# Shaping an antibody Fv against Sphingopyxis DnaA

The target was the chromosomal replication initiation ATPase DnaA from Sphingopyxis, possibly just one domain of it.

Target sequence: MIPTWYTPPPYIAITDRELVAHIARVHSMTAADLIGPAKHRAVCIVRWRAMKALRDKGRSLSSIARTFNRDHSSVSYALRRAG

Starting Fv, numbered sequentially along each chain: VH: QVQLPESGPRLVKPSETLSLTCSVSGESISIFNKDWTWIRQHPGKGLEWIGNIDHDGYPTYSPSLKTRLTISIDTSKNQFYLRLNSATAADTAVYYCARDSEIITDDGALTGGLDVWGQGTTVTVSS VL: DIVMTQSPLSLPVTPGEPASISCRSSQSLQASDGVSFLDWYLQKPGQSPQLLIYLASNRASGVPDRFSGSGSGTYFTLKISRVEAEDVGVYYCMQAKSTRYTFGQGTKVEIK

Folding the sequences together gives this model.
């Protein structure tokens, strides 16, 4: 189920990085804010939503971890929190 | 039953490219919750993870081999590949392919281990 | 990369007795909710490795219940409650916390 705050771009026409940037922009943030090391709750929540969006796009843990420069444990935890 | 036979030349000359194929049978390689993995084992030594690739063709490489290594996938043939350029004697090993499966839970996903392995193929790099 | 260190490297065993292998990691393998990303594999003589334990303590399909895994964070143990002759081979721990996996150096289990 796609949240009302999320307008998905076509999968074929957009990269994973562009999708992350789109979600960041919807929340008045940048892709760099989401990929970077910030641990503020507001940034973490949006980062988890961006990871979930990639998961819903059909990406593996390894693929999402690559995009966010994070490890499997962090992505696995984020997906459990975003649900 | 899923099987992952490896194939390719058993003898490679120094400076040449080591090329291997993993043929996946018993399931489609186009499964989003699996990563397709290469592992090697030098004579008398332990296991070394080399890298993997997902069904969309995005690889992750071991840093020690990254400059010489290419992993690729052909979903129409249900195969994935290893190319290691500029082979040396140090690349002599048994090469395995393996399936890295996720566990999908109500809450999300977890790693489920390298649950299916090929039989391994010995590659010797020698004059 | 995460360094995995096994002990002992060689383990002679008597059939019917328990055995224990330890594995330490250079950094925590534990997620914020307590899940540890540690696997155990067995390579029997002349065979490919096979998965025994995933996520520190879960037995893979078809693995006998005499095998158990425990531990969290940086220290993990594989136990065989009653060793059988078919259990000989080299045991490896592996971390799956990172996207770049690393194995321990292996523990050779053999009948004395």
């Amino acid at each position: 189920m796609i949240p009302t705050w999320y307008t998905p771009p076509p999968y074929i026409a957009i990269t994973d990085r562009e999708l992350v940037a789109h979600i960041a922009r919807v929340h008045s943030m940048t892709a760099a804010d989401l990929i970077g090391p910030a641990k503020h709750r507001a940034v973490c929540i949006v980062r988890w939503r961006a990871m979930k969006a990639l998961r819903d796009k059909g990406r593996s843990l390894s693929s999402i971890a690559r995009t966010f420069n994070r490890d499997h444990s962090s992505v696995s935890y984020a997906l459990r929190r975003a649900g | 039953q899923v099987q992952l036979p490896e194939s390719g030349p058993r003898l490679v000359k120094p400076s040449e490219t080591l090329s291997l194929t993993c043929s996946v049978s018993g399931e489609s390689i186009s499964i989003f919750n699996k990563d397709w993995t290469w592992i090697r084992q030098h004579p008398g030594k332990g296991l070394e993870w080399i890298g993997n690739i997902d069904h969309d063709g995005y690889p992750t490489y071991s840093p020690s081999l990254k400059t010489r290594l290419t992993i690729s996938i052909d979903t129409s043939k249900n195969q994935f590949y290893l190319r290691l350029n500029s082979a040396t004697a140090a690349d002599t090993a048994v090469y395995y392919c393996a399936r890295d499966s996720e566990i999908i839970t109500d809450d999300g996903a977890l790693t489920g281990g390298l649950d299916v392995w090929g039989q391994g193929t010995t590659v010797t790099v020698s004059s | 990369d995460i360094v995995m260190t096994q002990s002992p490297l060689s383990l002679p065993v008597t059939p019917g007795e328990p055995a224990s292998i330890s594995c330490r990691s250079s950094q925590s393998l534990q997620a914020s909710d307590g899940v540890s990303f540690l696997d155990w594999y067995l390579q029997k003589p002349g065979q490919s490795p096979q998965l025994l334990i995933y996520l520190a303590s879960n037995r893979a399909s078809g693995v006998p219940d005499r095998f158990s895994g425990s531990g969290s964070g940086t220290y993990f143990t594989l136990k065989i409650s009653r060793v059988e002759a078919e259990d000989v081979g080299v045991y490896y721990c592996m971390q799956a916390k990172s996207t770049r996996y690393t194995f321990g150096q292996g523990t050779k289990v053999e009948i004395k």

All structures and outcomes here were predicted by computation, and none was measured in an experiment.

## The loops around target His72 to Tyr77

The first step, light-chain Ser32Pro in CDR-L1, was predicted to boost binding. Proline lay against target Tyr77, as serine had, and its ring may have offered a better nonpolar surface or steadied the loop. In CDR-L3, light-chain Thr99 came against target His72, while light-chain Ser98 lost its backbone hydrogen bond to that residue. This design became the baseline.

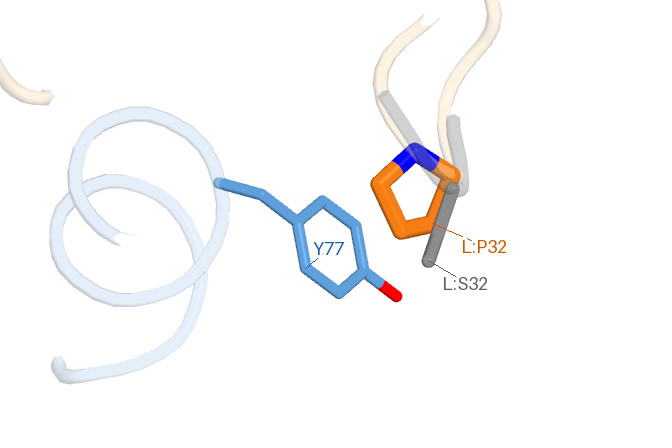
Light-chain Ser32Pro beside target Tyr77, with the old side chain in gray, the new one in orange and the target in blue. Throughout, dashed lines are the polar contacts of just the one model drawn; only those that persist from model to model count as bonds in the text.

Heavy-chain Thr111Val, in CDR-H3, ranked far lower. Threonine had rested against target His72, and with valine the complex could not be placed reliably. The two side chains are nearly the same size, which suggests that the hydroxyl mattered, although it had no evident hydrogen bond to the target.

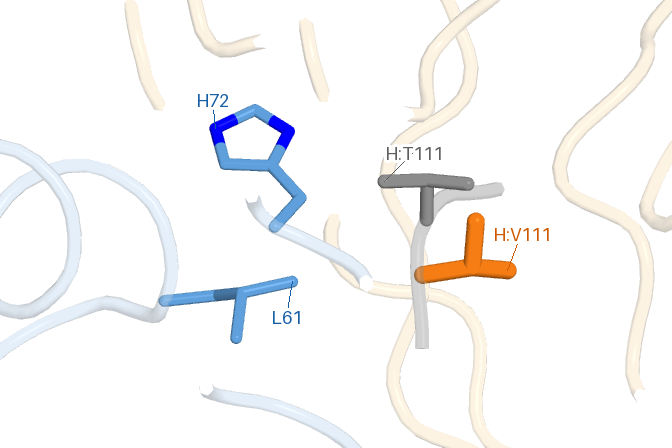
Heavy-chain Thr111Val with target Leu61 and His72.

In CDR-L3, light-chain Ser98Asn was predicted to diminish binding. Serine had only grazed target Asp71 and His72, whereas asparagine settled against Asp71. That closer contact does not explain the loss, and serine stayed.

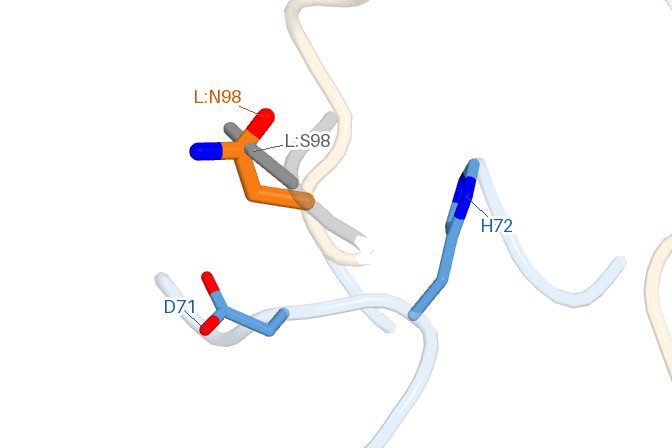
Light-chain Ser98Asn with target Asp71 and His72.

Heavy-chain Ala109Gln, in CDR-H3, was predicted to be very damaging. Alanine had hydrogen-bonded through its backbone to target Ser76, and the variant had no dependable binding mode. With the main chain so near the target, there may have been little room for a long polar side chain.

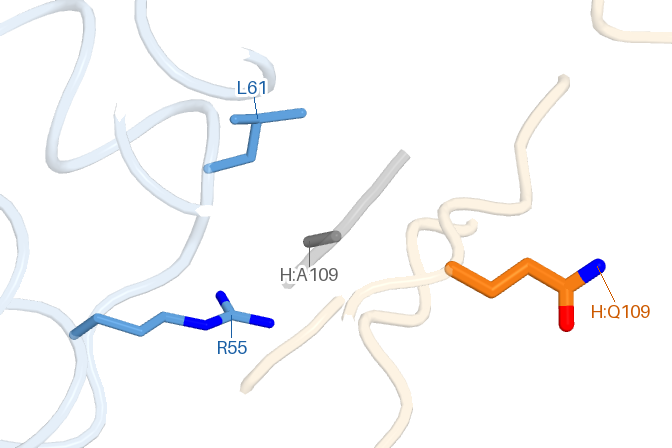
Heavy-chain Ala109Gln laid onto the earlier design's pose, with target Arg55 and Leu61.

The next change, light-chain Phe37Tyr in CDR-L1, ranked far below the baseline. Phenylalanine had lain against target Ser73 and Ser76 on a helix, and adding a hydroxyl left the docking uncertain. The site was probably too snug for the extra polar group.

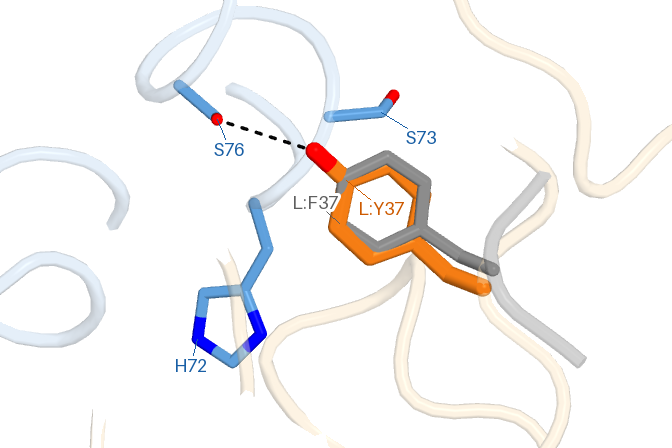
Light-chain Phe37Tyr with target His72, Ser73 and Ser76.

At the same position, light-chain Phe37Val was predicted to diminish binding sharply. No convincing complex emerged. Valine is hydrophobic too, but it is short and branched, and presumably could not cover the two target serines as the flat ring had.

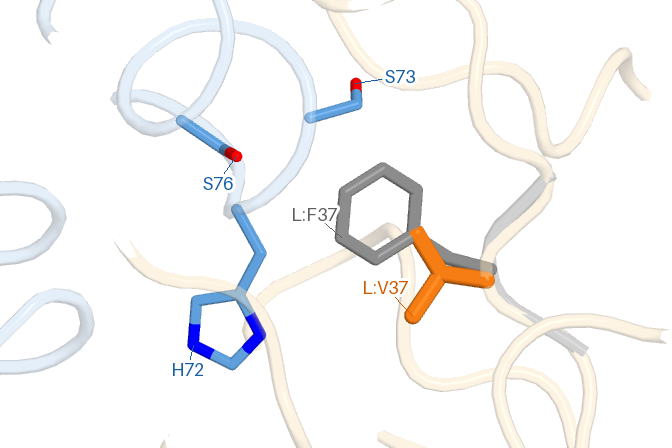
Light-chain Phe37Val laid onto the earlier design's pose, with target His72, Ser73 and Ser76.

Light-chain Tyr101Thr, in CDR-L3, was predicted to be very harmful. Tyrosine had leaned on target His72, but threonine kept no lasting contact with the target, and light-chain Ala31 also lost touch with target Ser73. The smaller side chain likely fell short of the histidine.

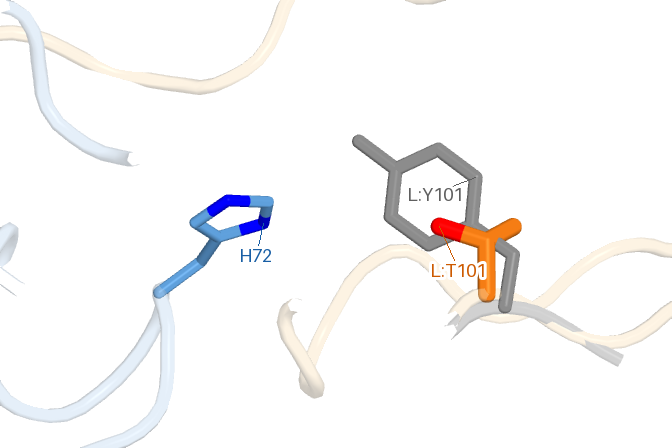
Light-chain Tyr101Thr with target His72.

## The heavy-chain side, near target Gly58 and Arg66

Heavy-chain Asn52Gly, in CDR-H2, ranked lower. Neither residue touched the target consistently, and the only difference, heavy-chain Tyr58 coming against target Arg66, does not account for the result. Glycine may have loosened the loop.

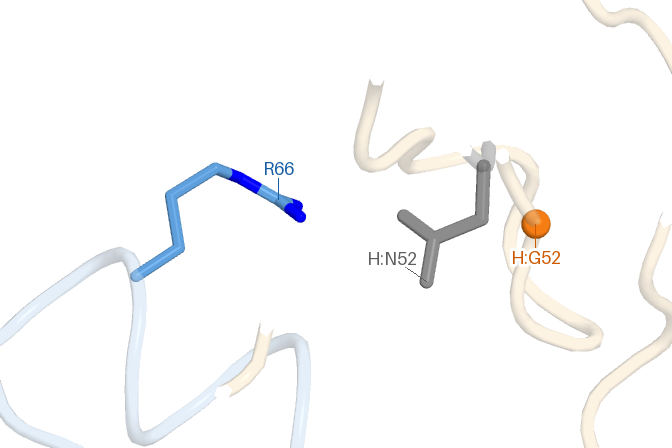
Heavy-chain Asn52Gly with target Arg66.

In CDR-H1, heavy-chain Phe32Pro was predicted to be harmful. Proline kept phenylalanine's contact with target Gly58, and hydrogen bonds even appeared from heavy-chain Asp35 to target Ser60 and from the light-chain Ser98 backbone to target His72. The contacts therefore leave the drop unexplained, though the lost aromatic surface or a strained backbone could have contributed.

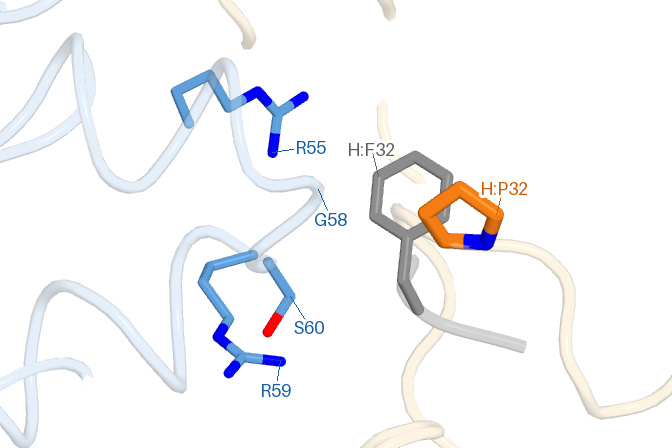
Heavy-chain Phe32Pro with target Arg55, Gly58, Arg59 and Ser60.

## The light-chain side, near target Asp71 to Ser76

Light-chain Phe37Asp was predicted to be severely damaging. A small charged group replaced the ring that had covered target Ser73 and Ser76, and the Fv found no reliable position. Taken with tyrosine and valine, this suggested a need for both phenylalanine's shape and its nonpolar character.

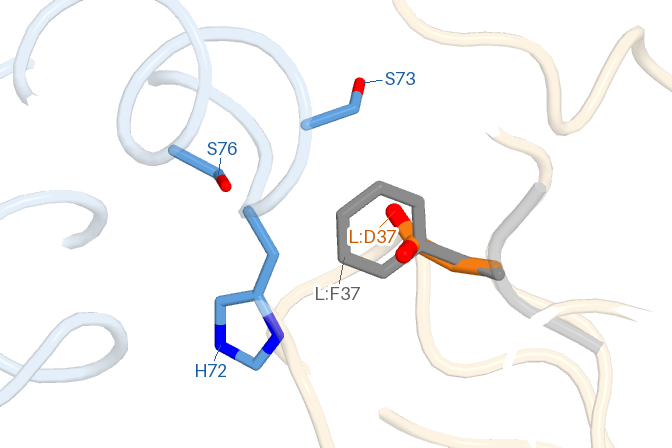
Light-chain Phe37Asp with target His72, Ser73 and Ser76.

With light-chain Ser98Pro, the design ranked much lower. Serine had merely brushed target Asp71 and His72, yet the whole arrangement became uncertain. Proline restricts the backbone and removes its amide hydrogen, which may have disturbed a loop that met the target through its main chain. The baseline still carried only light-chain Ser32Pro.

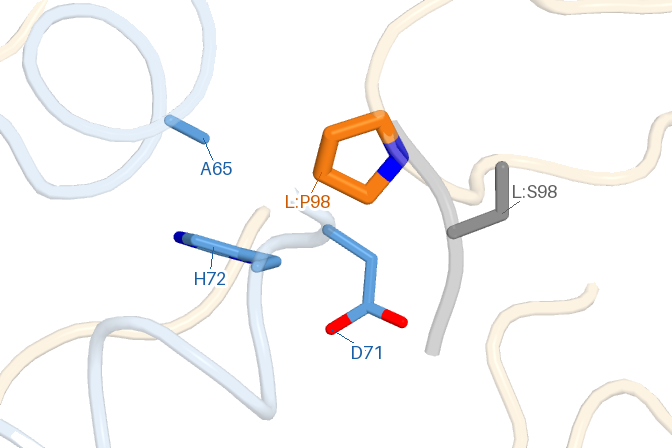
Light-chain Ser98Pro with target Ala65, Asp71 and His72.

## Across target Leu61, His72 and Tyr77

Heavy-chain Gly112Lys, in CDR-H3, was predicted to boost binding greatly and was carried forward. Glycine had made no stable contact, whereas lysine reached target Leu61. No salt bridge appeared, so its long, flexible hydrocarbon stem may have mattered more than its charge.

The surrounding contacts shifted too. Heavy-chain Phe32, Tyr58 and Ala109 came against target Ser60, Arg66 and Arg80, respectively. Heavy-chain Glu102 stopped packing against target Leu61, and hydrogen bonds were lost from heavy-chain Thr60 to target Arg66 and from the heavy-chain Ala109 backbone to target Ser76. Some of the gain may have come from this resettling.

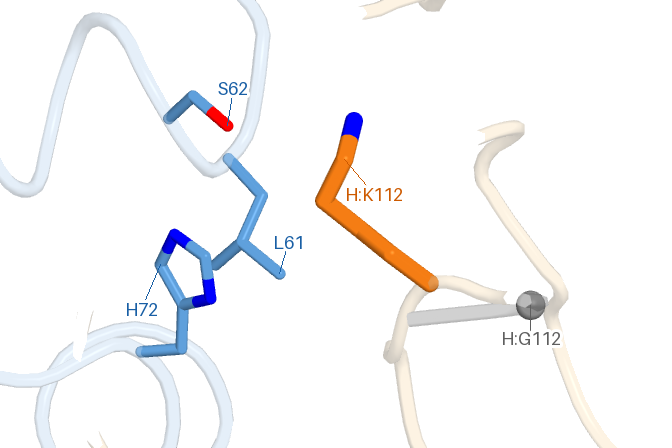
Heavy-chain Gly112Lys with target Leu61, Ser62 and His72.

Light-chain Ala96Val, in CDR-L3, was predicted to be advantageous and joined the baseline. Alanine had been only marginally in contact with target His72 by then, and valine restored a backbone hydrogen bond to it that the starting design had made. Since the bond came from the main chain, the branched side chain probably helped indirectly, by bracing the loop.

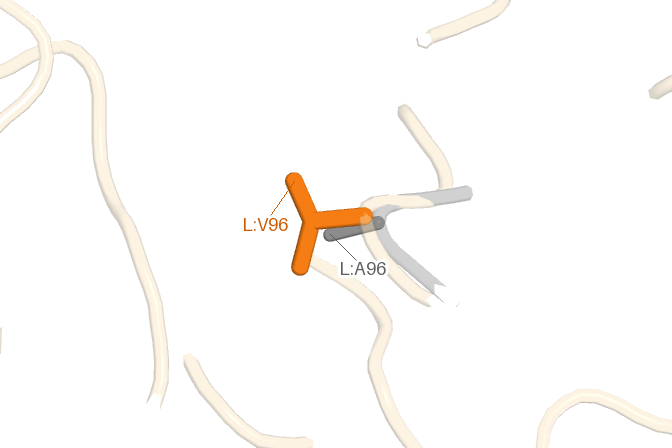
Close-up of light-chain Ala96Val.

Light-chain Tyr101His ranked far lower than this baseline. Tyrosine had still been resting on target His72, and with histidine no trustworthy pose remained. As with threonine, the likely problem was the loss of tyrosine's reach and broad face, which a smaller, more polar ring would not supply.

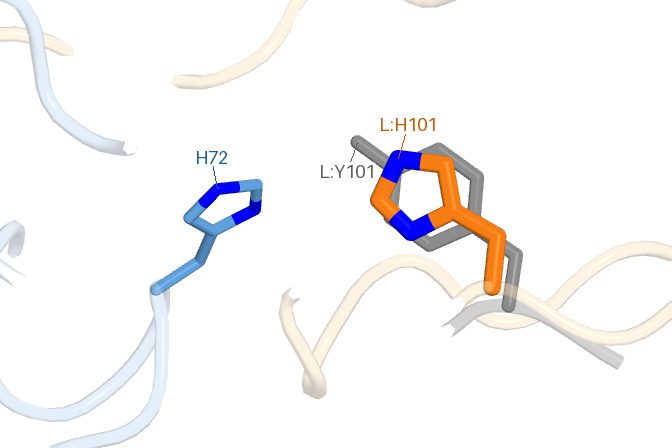
Light-chain Tyr101His with target His72.

Back in CDR-L1, light-chain Pro32Val was predicted to diminish binding steeply. Proline had sat against target Tyr77, but the valine variant could not be docked with confidence. Proline thus outranked both polar serine and nonpolar valine, which points to its ring shape or backbone restraint more than to hydrophobicity alone.

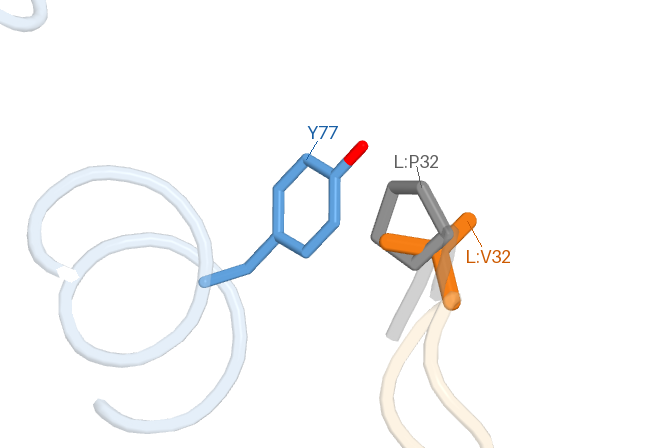
Light-chain Pro32Val with target Tyr77.

Heavy-chain Lys112Tyr was predicted to be highly damaging. Lysine had lain against target Leu61, while tyrosine, like the original glycine, held no consistent contact with the target. Bulk alone was apparently not enough, and a rigid ring may have been unable to follow lysine's path.

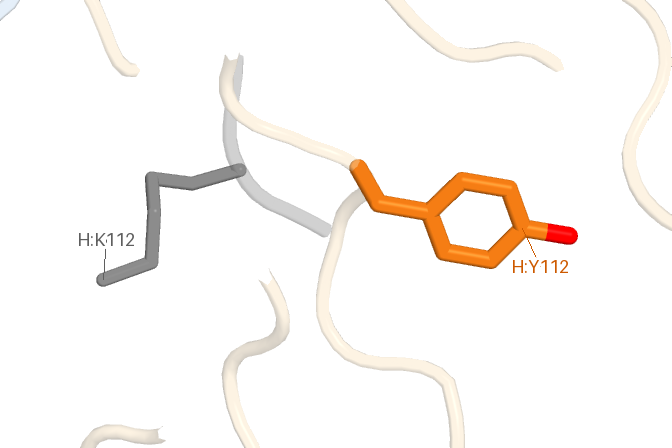
Heavy-chain Lys112Tyr, with the old binder laid onto the new pose.

## The interface as a whole

The best design combined light-chain Ser32Pro, heavy-chain Gly112Lys and light-chain Ala96Val. It ranked far higher than the start, and its interface was predicted with confidence.

Final Fv: VH: QVQLPESGPRLVKPSETLSLTCSVSGESISIFNKDWTWIRQHPGKGLEWIGNIDHDGYPTYSPSLKTRLTISIDTSKNQFYLRLNSATAADTAVYYCARDSEIITDDGALTKGLDVWGQGTTVTVSS VL: DIVMTQSPLSLPVTPGEPASISCRSSQSLQAPDGVSFLDWYLQKPGQSPQLLIYLASNRASGVPDRFSGSGSGTYFTLKISRVEAEDVGVYYCMQVKSTRYTFGQGTKVEIK

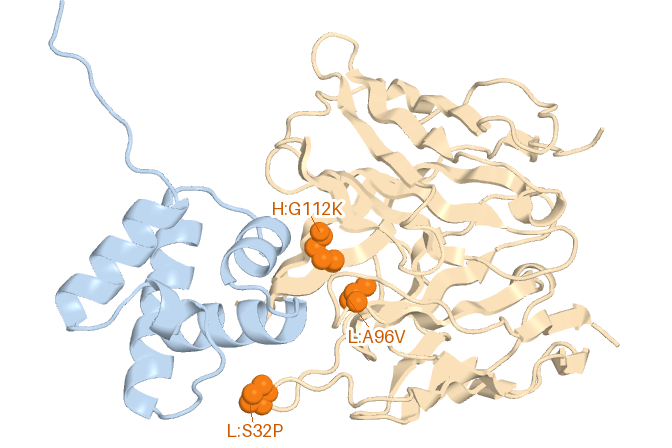
The final complex, with the target in pale blue, the binder in pale orange and the side chains that differ from the start as orange spheres.

The predictions favored a close fit around target His72. Light-chain residues 96 to 98 held it through backbone hydrogen bonds, with valine preferred at 96 and serine at 98, while light-chain Thr99 and the large ring of Tyr101 lay against it. Further along the helix, target Ser73 and Ser76 were best served by light-chain Phe37, and target Tyr77 by light-chain Pro32. Target Leu61, also touched by heavy-chain Leu110, favored the long, flexible lysine at heavy-chain 112.

Salt bridges surrounded this core, joining heavy-chain Asp54 and Glu102 to target Arg66 and Arg55, and light-chain Asp33 and Lys97 to target Arg80 and Asp71. These appeared in both the starting and final models but were never varied, so their importance remained untested.

In the light chain, the predictions argued against a smaller or more polar residue at 37, a smaller one at 101, valine at 32, and asparagine or proline at 98. In the heavy chain, they disfavored proline at 32, glycine at 52, glutamine at 109, valine at 111 and tyrosine at 112. Around target His72 and its helix, even adding or removing one hydroxyl could carry a large predicted cost.